Substitutions in a nanobody designed against acylphosphatase

The target was an acylphosphatase from Ignavibacteriales, possibly a single domain of the protein. The site lay where a helix runs alongside a β-sheet.

Target sequence: MENGIKEGRIEIIIKGIVQGVGFRYYILRKANNLKLNGFVRNLDNGDVQIVAEGEKYLLDELINYAKVGPISSSIKSCSVVLSEFKNEFKNFEVRF

Starting nanobody: QVQLQESGGGLVQAGDSLRLSCAASGRTSSINGMGWFRQAPGKEREFVAASGSVTYYADSVKGRFTISRNNAKNTVYLQMNSLKPEDTAVYYCVAGVRGDFSLDDIDDAVDYWGQGTQVTVSS

This is the structural model for those sequences.
Amino acid sequence: MENGIKEGRIEIIIKGIVQGVGFRYYILRKANNLKLNGFVRNLDNGDVQIVAEGEKYLLDELINYAKVGPISSSIKSCSVVLSEFKNEFKNFEVRF
Amino acid sequence: QVQLQESGGGLVQAGDSLRLSCAASGRTSSINGMGWFRQAPGKEREFVAASGSVTYYADSVKGRFTISRNNAKNTVYLQMNSLKPEDTAVYYCVAGVRGDFSLDDIDDAVDYWGQGTQVTVSS
């Protein structure tokens, strides 16, 4: 049975009180459990950026975690850009 | 049930901006997301942007188009900057009343389509 529908790539930008609240490590754990590859980092403007690749179904689950965030966060908005899978990443990491 | 009326289309030059608007009427309390698709001549309809619990963009418009929504007015907007001839299309406003938008089935979340507004970008 074909397990994956199609692979994809997303960039998520999260605005709000999202830095200094454990957001990046919250995402790292979720992405690893989903076996997604990519990275999460803080942006200079106070946003969090997530880039992830994998099966679209699992990317949707990551988006659902990202729009909730960890308990200490307050999310003002969550936006997603959809693009083609590039197989750019071998793991998921926190970037600085 | 739900009617969608687009406005703001037109003929512009490459590099120009346009702002599309779409007002929903009828049974609008059931709308949980609004967005935009487009169809260029001889092409299939393609996703542009959607505003639901999460805001989505197609990669082809990243950084140039911005979707925003006024839920109190049941109105969605598409600010289109740095327009290219490749953006020439009929732009359709869409609305969903079932489920949230998702990557896997954005099309399936669409229940209502507007009549479309023409955007033509000349070089």
């Amino acid at each position: 049975m074909e397990n994956g529908i199609k692979e994809g790539r997303i960039e998520i930008i999260i605005k709000g009180i999202v830095q200094g609240v454990g957001f990046r490590y919250y995402i790292l754990r979720k992405a690893n459990n989903l076996k997604l590859n990519g990275f999460v980092r803080n942006l200079d403007n106070g946003d969090v950026q997530i880039v992830a690749e994998g099966e679209k179904y699992l990317l949707d689950e990551l988006i659902n975690y990202a729009k909730v965030g960890p308990i200490s966060s307050s999310i003002k908005s969550c936006s997603v850009v959809l693009s083609e899978f590039k197989n750019e990443f071998k793991n998921f990491e926190v970037r600085f | 049930q739900v009617q969608l009326q687009e406005s703001g289309g037109g003929l512009v030059q490459a590099g120009d901006s346009l702002r599309l608007s779409c007002a929903a009427s009828g049974r609008t309390s059931s709308i949980n997301g609004m967005g935009w698709f487009r169809q260029a001549p001889g092409k299939e309809r393609e996703f542009v942007a959607a505003s639901g619990s999460v805001t989505y963009y197609a990669d082809s418009v990243k950084g140039r188009f911005t979707i925003s929504r006024n839920n109190a007015k049941n109105t969605v907007y598409l600010q289109m900057n740095s327009l290219k001839p490749e953006d020439t299309a009929v732009y359709y406003c869409v609305a969903g009343v079932r489920g949230d938008f998702s990557l896997d089935d954005i099309d399936d979340a669409v229940d209502y389509w507007g009549q479309g507004t023409q955007v033509t970008v000349s070089s």

Nothing was measured in a laboratory: all structures and outcomes were computed predictions. Residues are numbered sequentially along each chain, not by an antibody scheme.

At the start, binder CDR2 residues Thr55, Tyr57 and Asp59 paired backbone to backbone with the target strand at Cys78, Val80 and Leu82, while CDR3 met the helix. Every substitution below was made in the binder, on the running best.

1. Tyr57Met and Leu103Lys replaced a strand-pairing tyrosine and a leucine that rested against target Ile10, Leu59, Asp60, Ile63 and Leu82. In the prediction, the pair seemed to hurt binding badly. No reliable pose emerged, so contacts could not explain the loss, though a charge among largely nonpolar residues was plausibly costly.

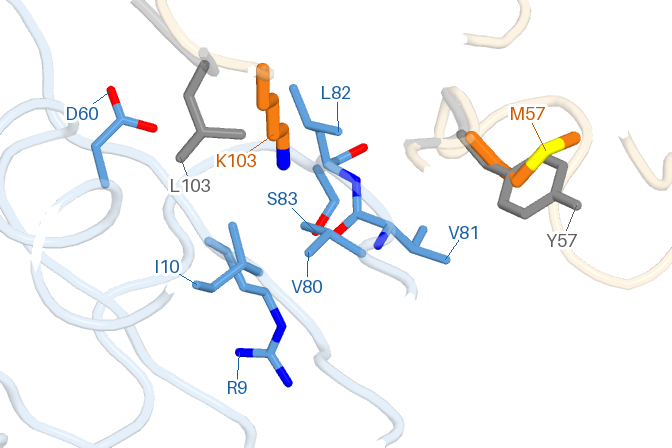
Leu103Lys and Tyr57Met overlaid on the earlier pose, with old side chains gray, new ones orange, and target residues, including Ile10, Asp60 and Leu82, blue. Dashes in these pictures mark polar contacts in a single prediction; the text follows the consensus of the predictions, so the two can differ.

2. Tyr57Thr and Leu103His altered the same two contact residues. This binder was predicted to bind far more weakly than the running best. It could not be placed with confidence either, and neither substitution could be blamed alone.

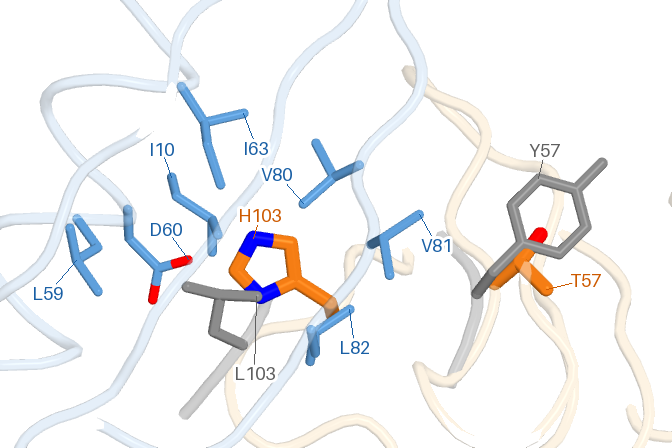
Leu103His and Tyr57Thr overlaid on the earlier pose, near target Ile10, Asp60 and Val80.

3. Gly33Ala changed a CDR1 residue without steady target contact, and Asp104Gln one whose backbone hydrogen-bonded to target Asp60. The mutant was expected to bind more avidly and became the running best. Gln104 kept that bond and packed against target Tyr57, although binder Asp100 lost its salt bridge to target Lys67. Removing a negative charge beside Asp60 may have helped, but Ala33 could also have contributed.

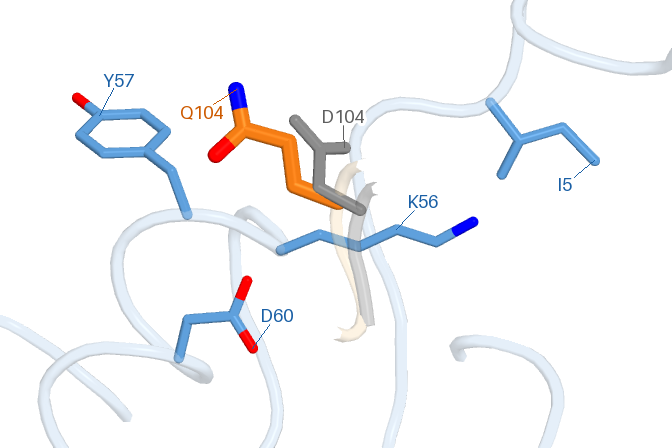
Asp104Gln with target Lys56, Tyr57 and Asp60.

4. Val54Ile enlarged a valine nestled among target Ile63, Lys67, Cys78 and Val80, while Tyr57Gly removed a side chain from the paired strand. Modelled binding suffered greatly. Ile54 lost contact with Cys78, whereas Gly57 kept the backbone bonds. Crowding at 54 or extra flexibility at 57 could have been responsible.

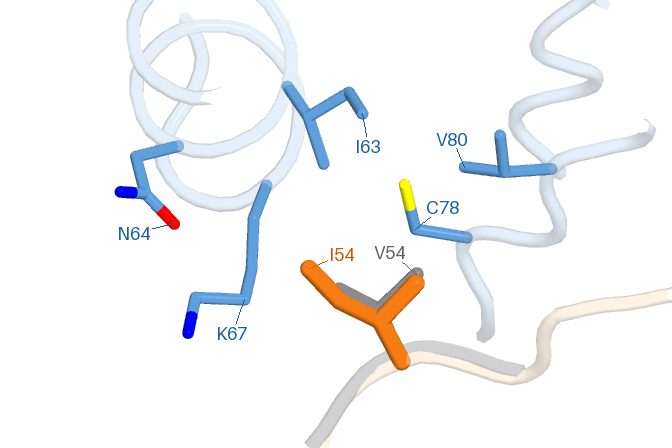
Val54Ile with target Ile63, Lys67, Cys78 and Val80.

5. Tyr57Asp made the strand-pairing residue acidic, and Leu103Val shortened the leucine lying between target helix and sheet. This binder was computed to bind about as strongly as the running best, which stayed. Val103 touched target Lys56, Asp60 and Leu82 but not Ile10, Leu59 or Ile63. Asp57 kept the pairing, suggesting that this position worked mainly through its backbone.

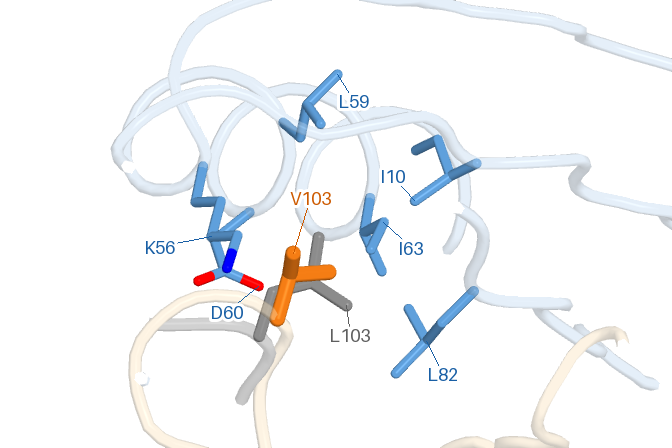
Leu103Val with target Ile10, Lys56, Asp60 and Leu82.

6. Ser102Gly, Gln104Gly and Asp107Phe came together. The serine had grazed target Asp60, the glutamine had leaned on target Tyr57, and the aspartate had brushed target Met1. The mutant was expected to bind much as the running best did. Gly104 lost the Tyr57 contact but kept its backbone bond, so that packing appeared dispensable.

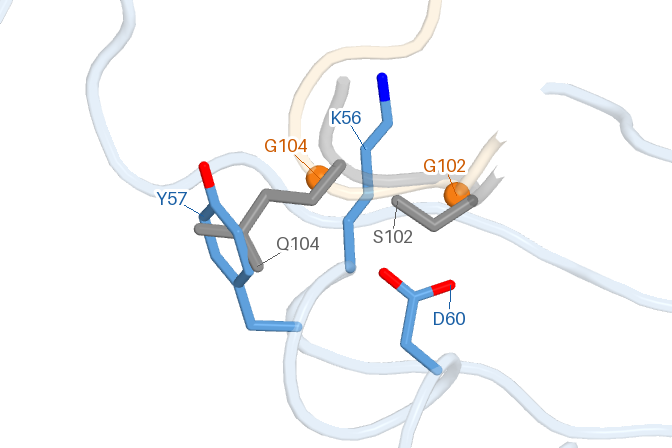
Gln104Gly and Ser102Gly with target Lys56, Tyr57 and Asp60.

7. Tyr56Trp enlarged a ring lying on target Val80 and Leu82, while Gln104Gly and Asp107Leu replaced the residues beside target Tyr57 and Met1. The set seemed neutral for predicted binding. Trp56 also reached target Ile63, but binder Val54 lost Val80, perhaps an even trade.

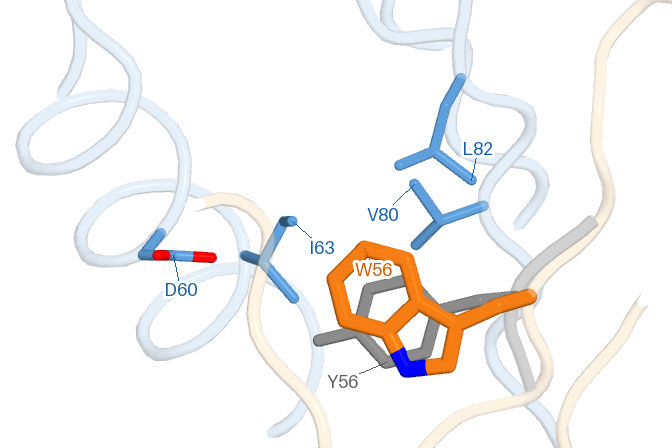
Tyr56Trp with target Ile63, Val80 and Leu82.

8. Tyr56Lys exchanged that same ring for a charged chain, and Asp108Val changed a residue with no lasting target contact. Predicted binding was far weaker than for the running best. There was no dependable pose to inspect, but lysine probably suited the nonpolar patch poorly.

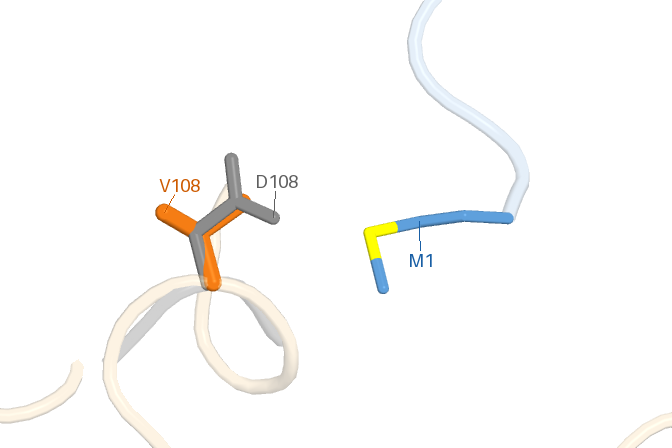
Asp108Val overlaid on the earlier pose, with target Met1.

9. Val54Leu and Tyr57Leu replaced the valine between target helix and strand and the strand-pairing tyrosine. The mutant was expected to bind much less avidly than the running best. Leu57 preserved the backbone bonds, while Leu54 lost target Ile63. As with isoleucine, a larger side chain at 54 may have fitted badly.

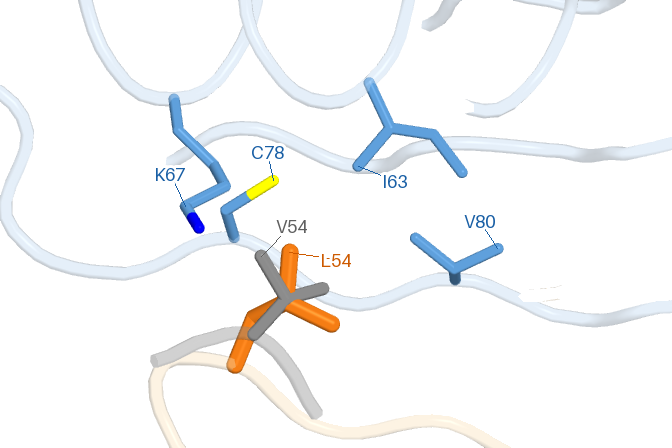
Val54Leu with target Ile63, Lys67, Cys78 and Val80.

10. Tyr56Phe removed the hydroxyl from the ring on target Val80 and Leu82, and Leu103Asn put a polar residue in place of the leucine touching Ile10 and Leu59. Computed binding seemed essentially unchanged. Phe56 added target Ile63, while Asn103 packed only against Lys56 and Leu82 and kept its backbone bond to Asp60. The gain at 56 may have offset the loss at 103.

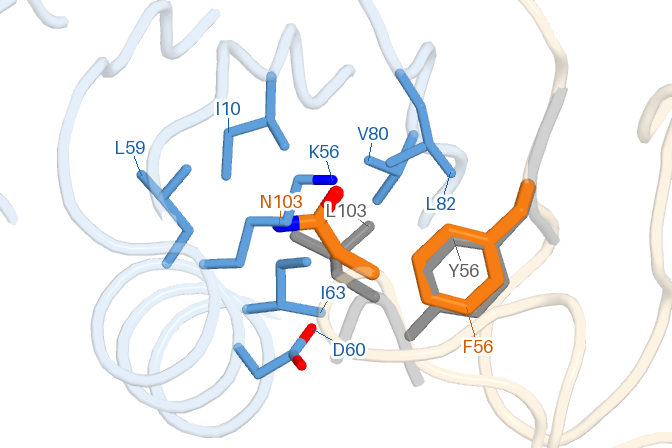
Leu103Asn and Tyr56Phe with target Lys56, Ile63, Val80 and Leu82.

11. Ala58Thr, Phe101Ile and Gln104Ala changed, respectively, a residue skimming target Val81 and Leu82, one without steady contact, and the glutamine on target Tyr57. This binder was predicted to bind more strongly, and all three were carried forward. Ala104 kept just its backbone bond, and binder Asp100 regained its salt bridge to target Lys67. CDR3 may have settled differently, though no single substitution could be credited.

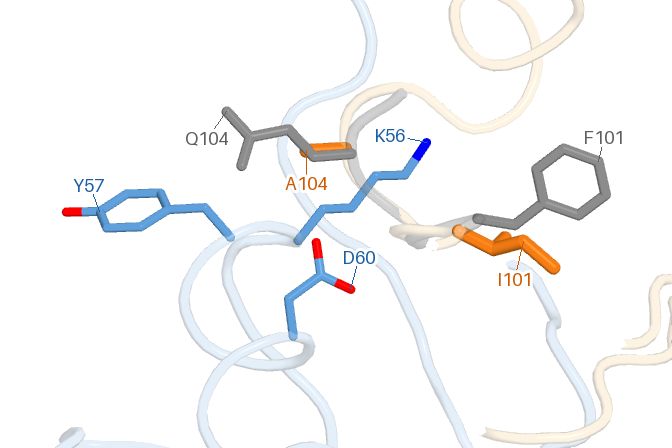
Gln104Ala and Phe101Ile with target Lys56, Tyr57 and Asp60.

12. Val97Lys and Asp108Glu altered CDR3 residues that made no consistent target contact. The mutant was expected to bind about as well as the running best. Neither new residue engaged the target. Binder Leu103 picked up target Lys56 and Ala104 lost its bond to Asp60, shifts that may have cancelled out.

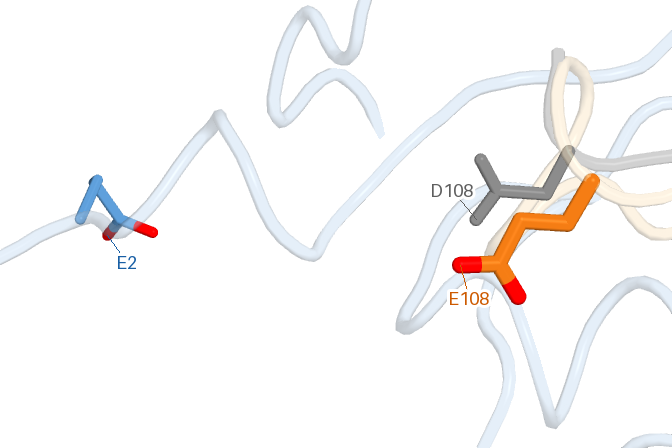
Asp108Glu with target Glu2.

13. Val54Asp put a charge where valine had touched target Ile63, Lys67, Cys78 and Val80, and Ser102His replaced the serine grazing Asp60. The pair seemed to damage predicted binding severely. Asp54 formed a salt bridge with Lys67 but lost Ile63 and Val80, and binder Thr55 lost target Ser79. The ion pair apparently could not replace snug nonpolar packing.

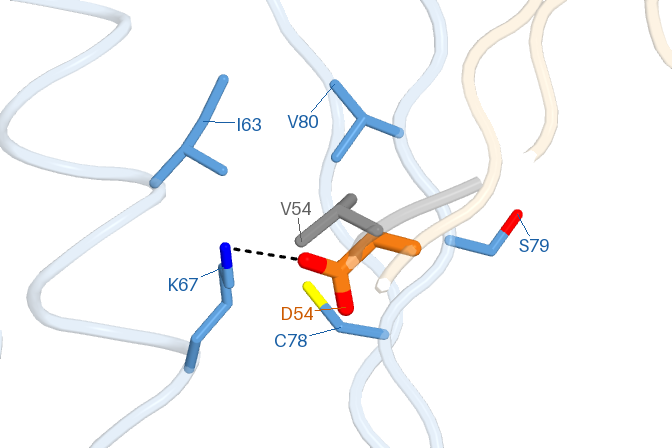
Val54Asp with target Ile63, Lys67, Cys78 and Val80.

14. Tyr57Phe trimmed the residue paired with target Val80 and Leu82, and Asp108Asn neutralized one outside the interface. This binder roughly matched the running best in computed affinity. The pairing persisted, presumably because it never involved the hydroxyl.

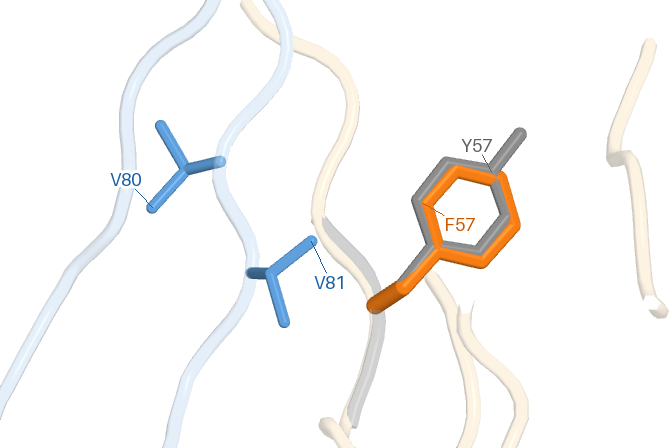
Tyr57Phe with target Val80 and Val81.

15. Ser53Arg, Ser102Asn and Leu103Pro replaced a serine hydrogen-bonded to target Lys67, the serine near Asp60, and the leucine whose backbone bonded to Asp60. The mutant was expected to bind far less avidly than the running best. Arg53 brought positive charge close to Lys67, whose salt bridge disappeared. Asn102 bonded to Asp60, but binder residues 103 and 104 no longer did, and Pro103 touched only target Leu82. Repulsion and proline's missing amide hydrogen were both plausible causes.

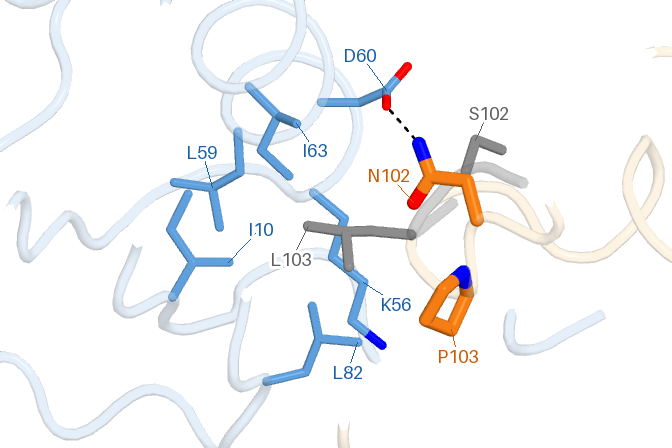
Leu103Pro and Ser102Asn with target Asp60, Ile63 and Leu82.

16. Ser53Thr and Ala104Pro changed the hydrogen-bond partners of target Lys67 and Asp60. Together they seemed neutral for modelled binding. Both bonds and the binder's Asp100 salt bridge vanished. New packing may have compensated, as Pro104 met target Lys56 and Tyr57, and binder Tyr56 regained Leu82.

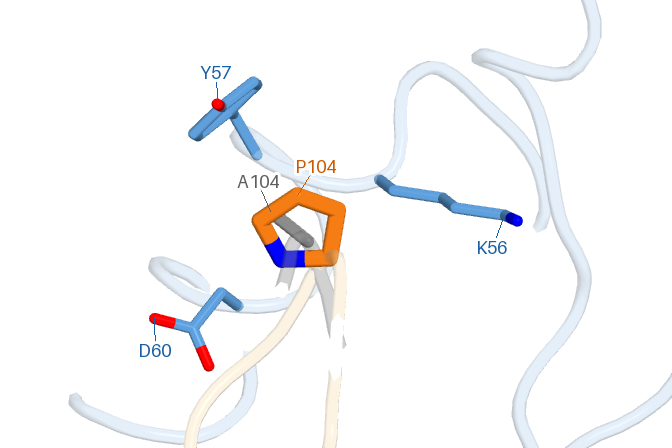
Ala104Pro with target Lys56, Tyr57 and Asp60.

17. Tyr56Ala removed the ring on target Val80, and Leu103Thr replaced the leucine against Leu59, Asp60, Ile63 and Leu82. This binder was predicted to bind much more weakly than the running best. Ala56 scarcely reached Val80, and the salt bridge to target Lys67 was lost. Thr103 hydrogen-bonded to target Lys56 and Asp60, and binder Asp105 to target Tyr57, but these bonds probably could not repay the lost packing.

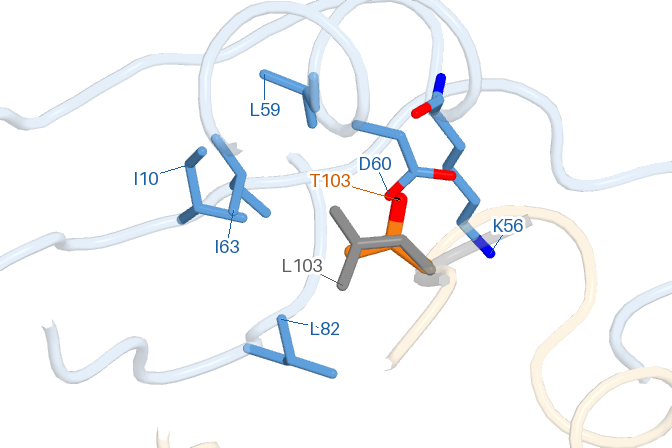
Leu103Thr with target Lys56, Asp60 and Leu82.

18. Ser53Glu and Tyr56Asp placed acids at the positions touching target Lys67 and Val80. The mutant was expected to bind far less avidly than the running best. Its pose was uncertain, leaving no contacts to interpret, but the result echoed the other mutants lacking a ring at 56.

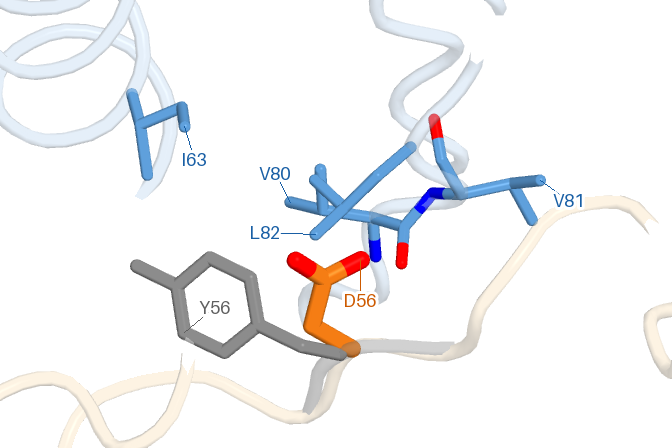
Tyr56Asp overlaid on the earlier pose, near target Ile63, Val80 and Leu82.

19. Leu103Phe enlarged the residue against target Leu59, Asp60, Ile63 and Leu82, and Asp107Glu lengthened one without steady contact. The pair seemed to help predicted binding and was kept. Phe103 packed against target Gly8, Ile10, Lys56, Leu59 and Leu82 and retained the backbone bond to Asp60, while Glu107 gained no contact. The ring probably filled the space between helix and sheet more fully, although it was never tested alone.

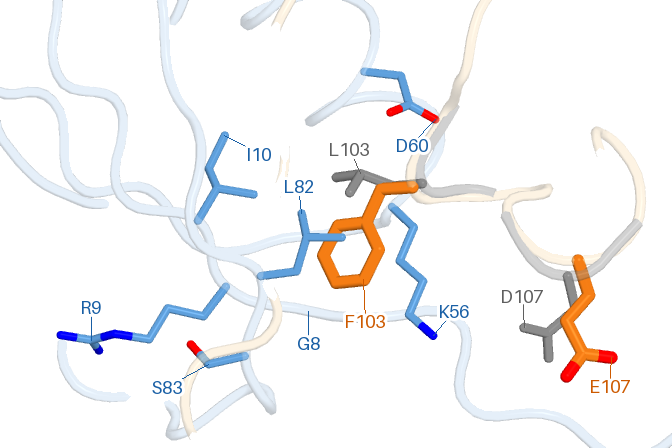
Leu103Phe and Asp107Glu with target Gly8, Ile10, Lys56, Asp60 and Leu82.

The best design overall was mutant 19, with predicted binding far better than that of the starting nanobody. It carried Gly33Ala, Ala58Thr, Phe101Ile, Leu103Phe, Asp104Ala (by way of glutamine) and Asp107Glu.

Final nanobody: QVQLQESGGGLVQAGDSLRLSCAASGRTSSINAMGWFRQAPGKEREFVAASGSVTYYTDSVKGRFTISRNNAKNTVYLQMNSLKPEDTAVYYCVAGVRGDISFADIEDAVDYWGQGTQVTVSS

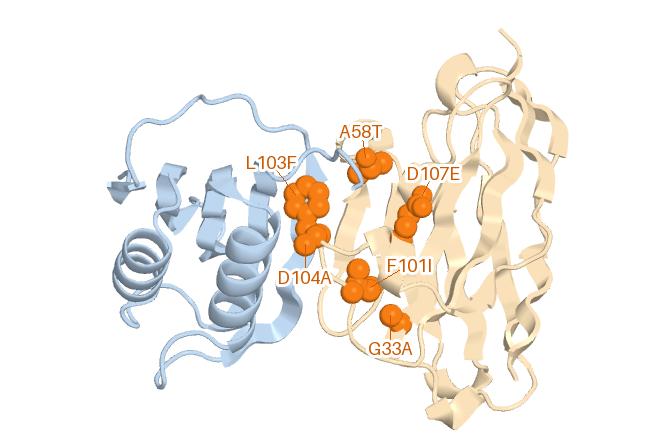
The whole final complex, with the target pale blue, the binder pale orange, and side chains differing from the start as orange spheres.

The predictions favored a binder that paired its backbone at positions 55, 57 and 59 with the target strand and set nonpolar side chains alongside. Because substitutions always came in groups, each preference remains an inference. Position 54 did best with valine, and 56 with an aromatic ring. Position 103 did best with phenylalanine, although valine and asparagine were tolerated. Position 57 accepted aspartate or phenylalanine, and 104 suited several uncharged residues. Around this core, binder Phe47 touched target Leu82, Ser53 and Asp100 held target Lys67, Lys62 bridged to target Glu11, and the CDR3 backbone bonded to target Asp60.

The predictions disfavored mutants with a larger or charged residue at 54, no ring at 56, arginine at 53, or lysine, histidine, threonine or proline at 103. Methionine, threonine, glycine and leucine at 57 appeared only in much poorer mutants, always beside another suspect. Added hydrogen bonds or salt bridges did not rescue designs that had given up central nonpolar packing.